Mutating a minibinder against a Bacillus antibiotic biosynthesis monooxygenase

Target sequence: MFIVTNTLYIKIDCENEVLQALKQYYPSPNTLGFINIEVSYTKRVRDTTEFFIRTLWKTQEDYREWLTYQKESTTITWQQQIQPYIISSKSNAVQLH

Starting binder sequence: NEEDWESLSFREQVEFQLRSYYRSLERAKEAEEGGELLYEFNRYYLEEFLRSGIEIAKEKDPEVYEILKEKLAILEAQ

Structure prediction before any mutation:
């Protein structure tokens, strides 16, 4: 299994906008090789919210195919949709053994 | 990692995904802040999973089909 983790630092009070973008642009349960998603967030001091987004995939290739499909099939990606709300972000991916 | 997912039966895969989605709903209920938004988000994914799983299970596993239909009915009643 393959795990993709995104940590987003967003502007305060933009949580709903980020969640709506995820609902619209992130993988649906029908996406090939997609297993699940976990989303949480914590308000930080000084006007930021930390989002933690974890997706679980059957294989790394399934994740890569979805990235390609999204780029080819949509006018904008989920990252582009949330860009106005983002202060910074980081991404990490782990192959489970 | 080799075949953990592929070694699971269809029923076992569905049970894993159900546990994951329902755990996410419970965590949203326990959140100190923003729990309503997280609950609605996780409910959306669970509902989409149930609807999709029902269509797949209809032809693969009648028992899983009935389980998913029951869970969807309970969810819609909330």
């Amino acid at each position: 299994m393959f795990i993709v983790t995104n940590t987003l630092y967003i502007k305060i009070d933009c949580e709903n906008e980020v969640l709506q973008a995820l609902k619209q642009y992130y993988p649906s349960p029908n996406t090939l090789g997609f297993i699940n998603i976990e989303v949480s967030y914590t308000k930080r001091v000084r006007d930021t919210t930390e989002f933690f987004i974890r997706t679980l995939w059957k294989t790394q290739e399934d994740y890569r195919e979805w990235l390609t499909y999204q780029k080819e099939s949509t006018t904008i990606t989920w990252q582009q949709q949330i860009q106005p709300y983002i202060i910074s972000s980081k991404s990490n991916a782990v192959q489970l053994h | 990692n080799e075949e953990d997912w592929e070694s699971l039966s269809f029923r076992e895969q569905v049970e894993f995904q159900l546990r994951s989605y329902y755990r996410s709903l419970e965590r949203a209920k326990e959140a100190e802040e923003g729990g309503e938004l997280l609950y609605e988000f996780n409910r959306y994914y669970l509902e989409e999973f149930l609807r999709s799983g029902i269509e797949i299970a209809k032809e693969k596993d009648p028992e899983v089909y009935e389980i998913l239909k029951e869970k969807l009915a309970i969810l819609e009643a909330q």

The site on the monooxygenase centred on a strand running from I35 to K43, flanked by a helix bearing L19, L22 and K23 and a loop containing Y26 and P29. The 78-residue binder laid its second helix along target I35, N36 and E38, and its third across the strand and the neighbouring helix and loop. All structures and effects on binding described here were computational predictions, not measurements. Each mutant was made from the best design at that point, called the template.

1. N42Q lengthened a side chain in the binder's third helix that had no lasting contact with the target. With this mutation, binding was predicted to go up, and the mutant became the template. Q42 hydrogen-bonded to the backbone of target I37 and V39 and lay against E38. The extra methylene probably brought the amide within reach of the strand, although new hydrogen bonds from binder Y21 and S24 may also have contributed.

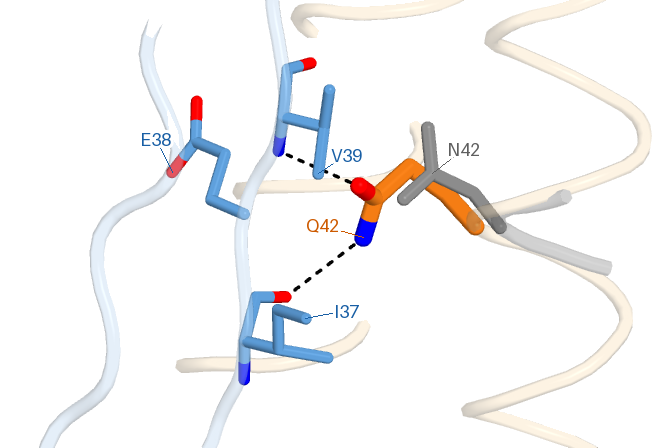
N42Q beside target I37, E38 and V39, with the old side chain in gray, the new one in orange and target residues in blue. Only one of the repeated predictions is pictured each time, with dashes for its possible hydrogen bonds; some don't hold up in repeat predictions, and the text doesn't count them.

2. S24T in the second helix was paired with F41L in the third. S24 had hydrogen-bonded to target N36 and E38, while F41 sat among target L19, L22, K23, I37 and V39. The pair seemed to diminish predicted affinity sharply and was dropped. T24 still touched E38 but made neither hydrogen bond, and L41 no longer reached L22 or I37. Leucine probably underfilled the largely hydrophobic pocket between helix and strand, but either mutation could have been costly.

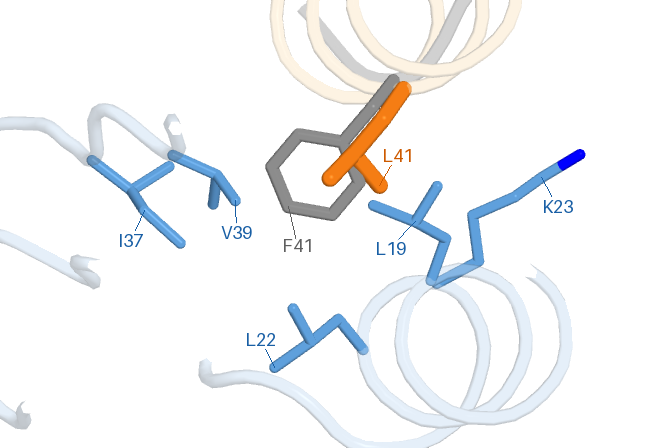
F41L with target L19, L22, K23, I37 and V39.

3. Q17F and E48Y put aromatic rings on the second and third helices. Q17 had hydrogen-bonded to the backbone of target I35, and E48 had rested on target P29. Judged against the template, the mutant's modelled hold was looser, and it was not kept. F17 met target I35 and K58, and Y48 met S28 and P29. A phenyl ring cannot replace glutamine's hydrogen bond, which may explain the loss, though the two mutations were not separated.

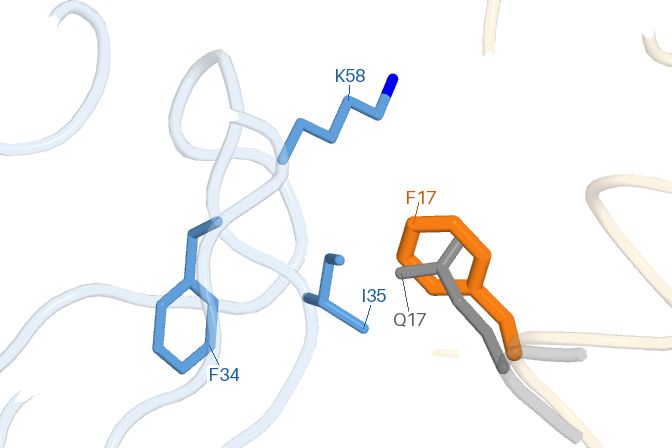
Q17F with target F34, I35 and K58.

4. E6D shortened an acidic side chain in the first helix that made no consistent contact with the target. When it was introduced, computed binding held steady, and the template kept E6. The aspartate found no regular partner either, so the same charge on a shorter arm presumably mattered little.

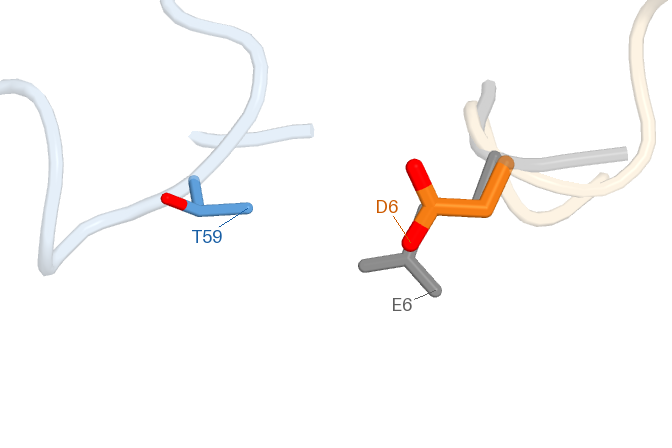
E6D with target T59.

5. Y45L and F49M removed two rings from the third helix. Y45 had touched target P29, F34 and I37 and hydrogen-bonded to the backbone of L22 and P27, while F49 had leaned on target P29. The model expected binding to fall, so the template stood. L45 contacted target Y26 and I37 without those hydrogen bonds, and M49 only grazed P29. Thinner cover over the proline was a plausible cause, since proline rings pack well against aromatic faces, but neither mutation could be blamed alone.

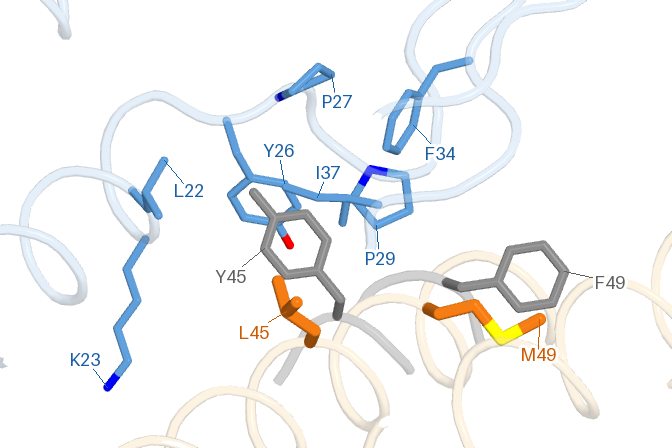
Y45L and F49M with target residues including Y26, P27, P29, F34 and I37.

6. Y21T and F41I placed beta-branched residues in the second and third helices. Y21 had lain against target I35 and N36, hydrogen-bonding to the I35 backbone, and F41 had filled the pocket between the target's helix and strand. With both applied, predicted binding went down steeply, and the mutant was discarded. The binder shifted on the target, T21 scarcely reached N36, and I41 lay against K23 and Y26, away from the pocket's aliphatic residues. Losing both large side chains probably unseated the helices.

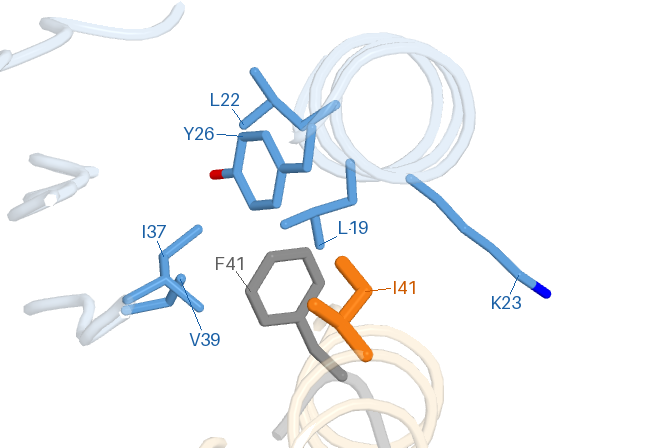
F41I with target L19, L22, K23, Y26, I37 and V39.

7. Q42V was combined with Y45L in the third helix. Q42 had bonded to the backbone of target I37 and V39, and Y45 to that of target L22 and P27. The pair seemed to leave predicted affinity about intact, and the template was unchanged. V42 had no stable contact, while L45 again met target Y26 and I37. Target E38 gained a hydrogen bond from binder S20 and a salt bridge from binder R23, which may have compensated. The contacts did not fully explain the result, but the Q42 hydrogen bonds were evidently dispensable in this setting.

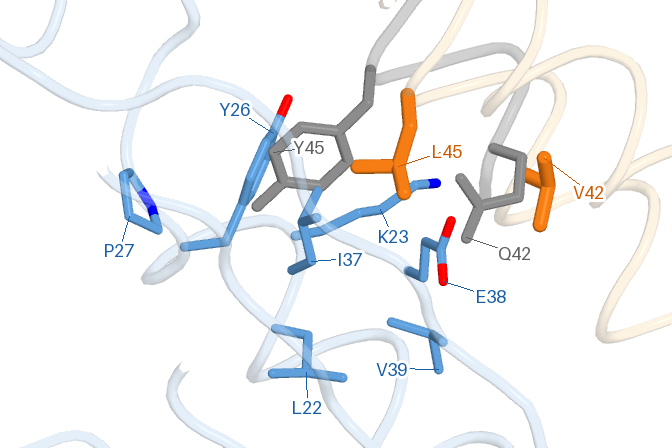
Q42V and Y45L with target residues including Y26, I37, E38 and V39.

8. Y21N in the second helix came with L38H in the third. Y21 had covered target I35 and N36, and L38 had covered target V39, S40 and Y41. Compared with the template, the modelled grip was far looser, and neither mutation was retained. N21 only brushed its old partners, whereas H38 contacted target L19, V39 and Y41 and made a main-chain hydrogen bond with V39. Making both positions more polar probably sacrificed packing and raised the cost of shedding water.

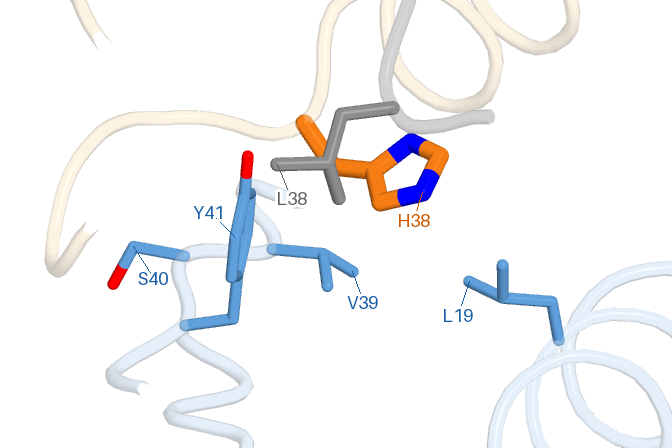
L38H with target L19, V39, S40 and Y41.

9. Y44F removed the hydroxyl from a third-helix ring that rested on target K23. When it was introduced, predicted binding stayed about level, and the template kept its tyrosine. F44 lay against the same lysine, suggesting that the ring supplied the contact and the hydroxyl added little.

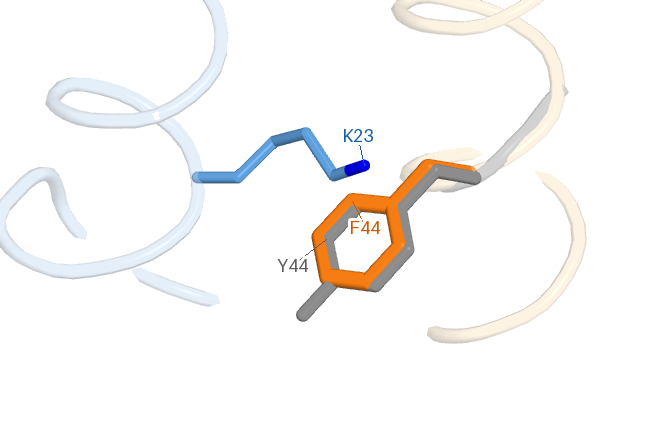
Y44F with target K23.

10. F16M replaced a second-helix ring that touched target M1, I35 and L56. The model expected binding to hold, and the mutation was not carried forward. M16 made no persistent contact, but binder Q13 gained a hydrogen bond to target K58, and binder Q17 one to the backbone of target F34. Either the ring contributed little or these bonds offset its loss.

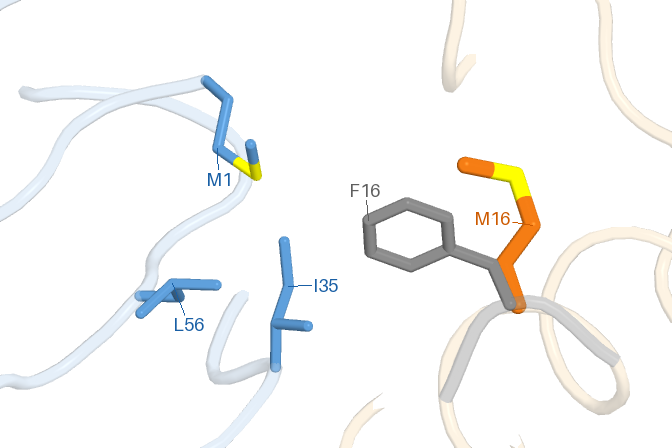
F16M with target M1, I35 and L56.

11. E33Q neutralised a binder loop residue that lay against target T42 and K43 and hydrogen-bonded to the K43 backbone. With this change, computed binding stayed flat, and E33 remained. Q33 kept the hydrogen bond and the T42 contact. The charge was probably unimportant, as the starting design's salt bridge to K43 had already disappeared with N42Q.

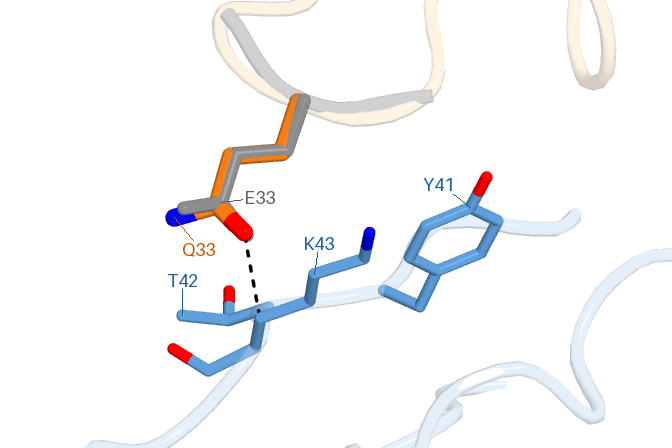
E33Q with target Y41, T42 and K43.

12. R27Q and E40K altered charges on the second and third helices. R27 had formed a salt bridge with target E38, while E40 had no regular target partner. Together they seemed to diminish predicted affinity and were set aside. Q27 hardly reached E38, K40 stayed out of contact, and binder Q42 lost its hydrogen bonds to the strand. Binder R23 took up a salt bridge with E38, apparently without making good the losses. A disturbed polar network was a likely cause, though an effect of the charge reversal could not be excluded.

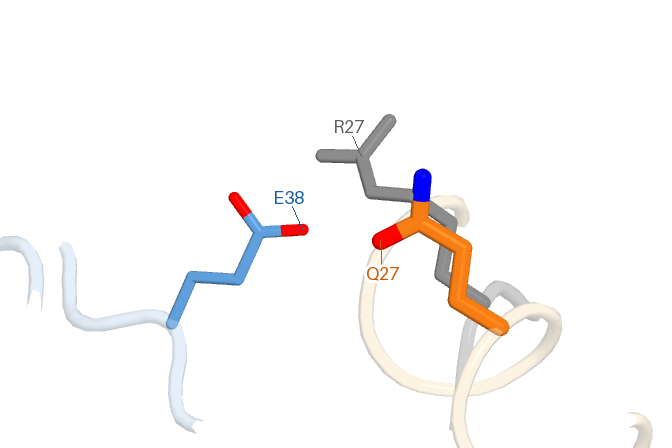
R27Q with target E38.

13. Q17R put a longer, charged side chain in the second helix, where glutamine had touched target I35 and bonded to its backbone. Judged against the template, the mutant's predicted hold was firmer, and it became the new template, with N42Q retained. R17 still lay on I35 and now hydrogen-bonded to the backbone of target P29, F34 and I35, while binder Q13 bonded to target K58. The guanidinium group probably suited this cluster of carbonyls, offering more reach and more donors than glutamine, where phenylalanine had offered no side-chain donor at all.

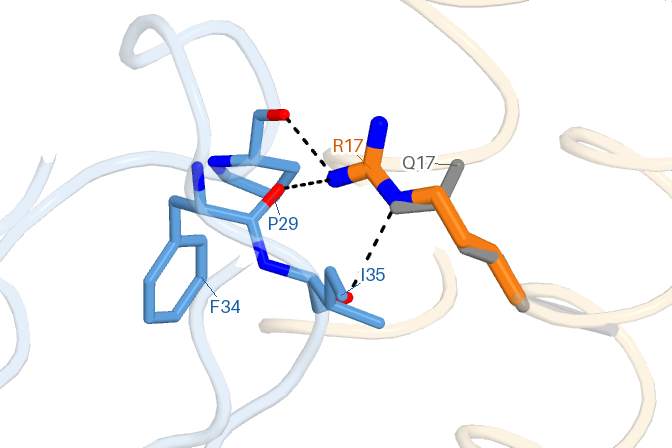
Q17R with target P29, F34 and I35.

14. G34L added a side chain in the binder's loop, and L38V shortened one in the third helix. G34 had only skimmed target Y41, and L38 had spanned target V39, S40 and Y41. When both were introduced, modelled binding declined heavily, and the template stood. L34 contacted target E15, Y41 and T49 and bonded to Y41 through its backbone, but V38 lost S40, and binder Q13, S20 and Y21 also lost contacts. Extra bulk in the loop, a shorter residue on the strand, or both may have disturbed how the binder sat.

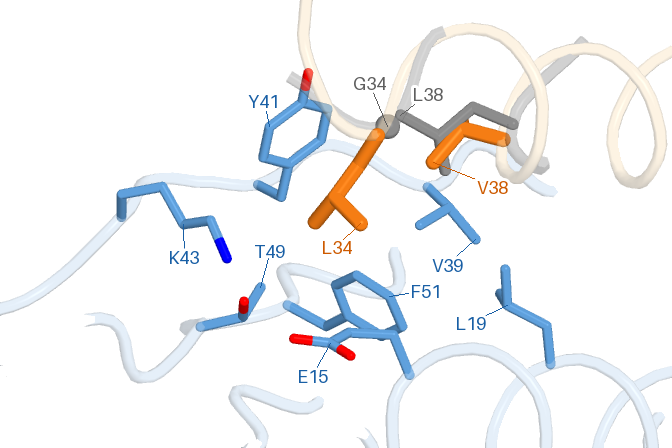
G34L and L38V with target residues including E15, V39, Y41 and T49.

15. Y44F and Y45A changed adjacent tyrosines in the third helix. Y44 had rested on target K23, while Y45 had touched target P29, F34 and I37 and bonded to the P27 backbone. The model expected binding to rise, and both mutations entered the template. F44 now reached target Y26 as well as K23, A45 made only glancing contact with Y26 and I37, and binder S52 settled against target P29. Y44F alone had been neutral on the earlier template, which pointed to the alanine or the combination. Removing bulk may have let F44 meet Y26, though the contacts explained the gain only in part.

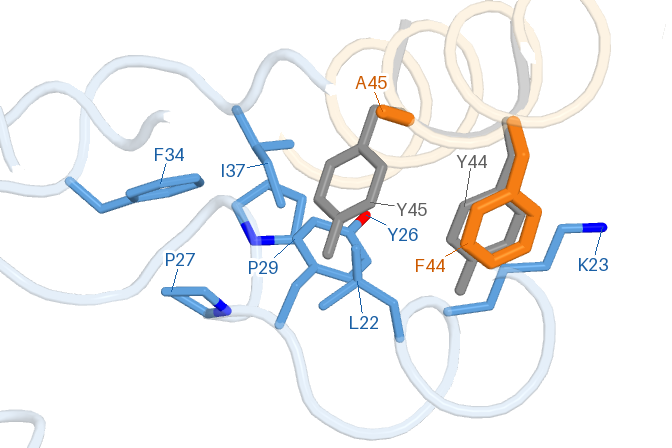
Y44F and Y45A with target residues including K23, Y26, P29 and I37.

16. E48R reversed the charge of a third-helix residue lying against target P29. With it applied, predicted binding stayed about the same, and the template kept E48. R48 retained the proline contact, touched target Y26 and hydrogen-bonded to the K23 backbone. The cost of ordering and desolvating a flexible side chain may have cancelled these additions.

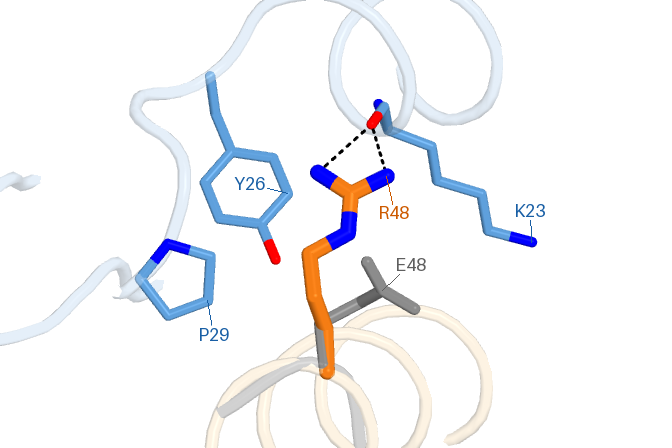
E48R with target K23, Y26 and P29.

The best design was mutant 15, carrying Q17R, N42Q, Y44F and Y45A. It was predicted to bind far better than the starting binder, and its interface was modelled with confidence.

Final binder sequence: NEEDWESLSFREQVEFRLRSYYRSLERAKEAEEGGELLYEFQRFALEEFLRSGIEIAKEKDPEVYEILKEKLAILEAQ

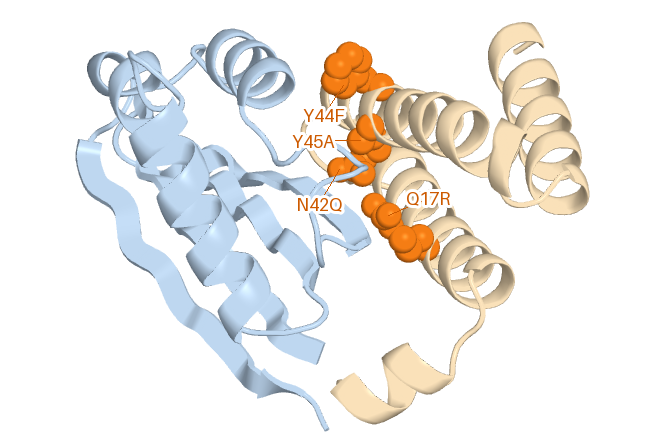
The final complex, with the target in pale blue, the binder in pale orange and the side chains changed by Q17R, N42Q, Y44F and Y45A as orange spheres.

Overall, the predictions favoured a binder whose polar side chains reached the target's backbone: arginine at binder position 17 for target P29, F34 and I35, and glutamine over asparagine at 42 for target I37 and V39, although valine there was tolerated alongside Y45L. They also favoured keeping binder F41 in the pocket between helix and strand, L38 and Y21 on the strand, and S24 and R27 as polar partners for target N36 and E38. Support for those five came only from paired mutations. Near target Y26 and P29, the preferred arrangement was phenylalanine at binder position 44 beside alanine at 45, with F49 retained.

The predictions went against mutants that shrank or made polar the binder's residues at 21, 38 and 41, and against the pairs that put rings at 17 and 48 or removed the R27 salt bridge. The single changes at binder positions 6, 16, 33 and 48 made little difference. Added contacts were not enough in themselves, and the modelled gains all came with Y21, L38 and F41 left in place.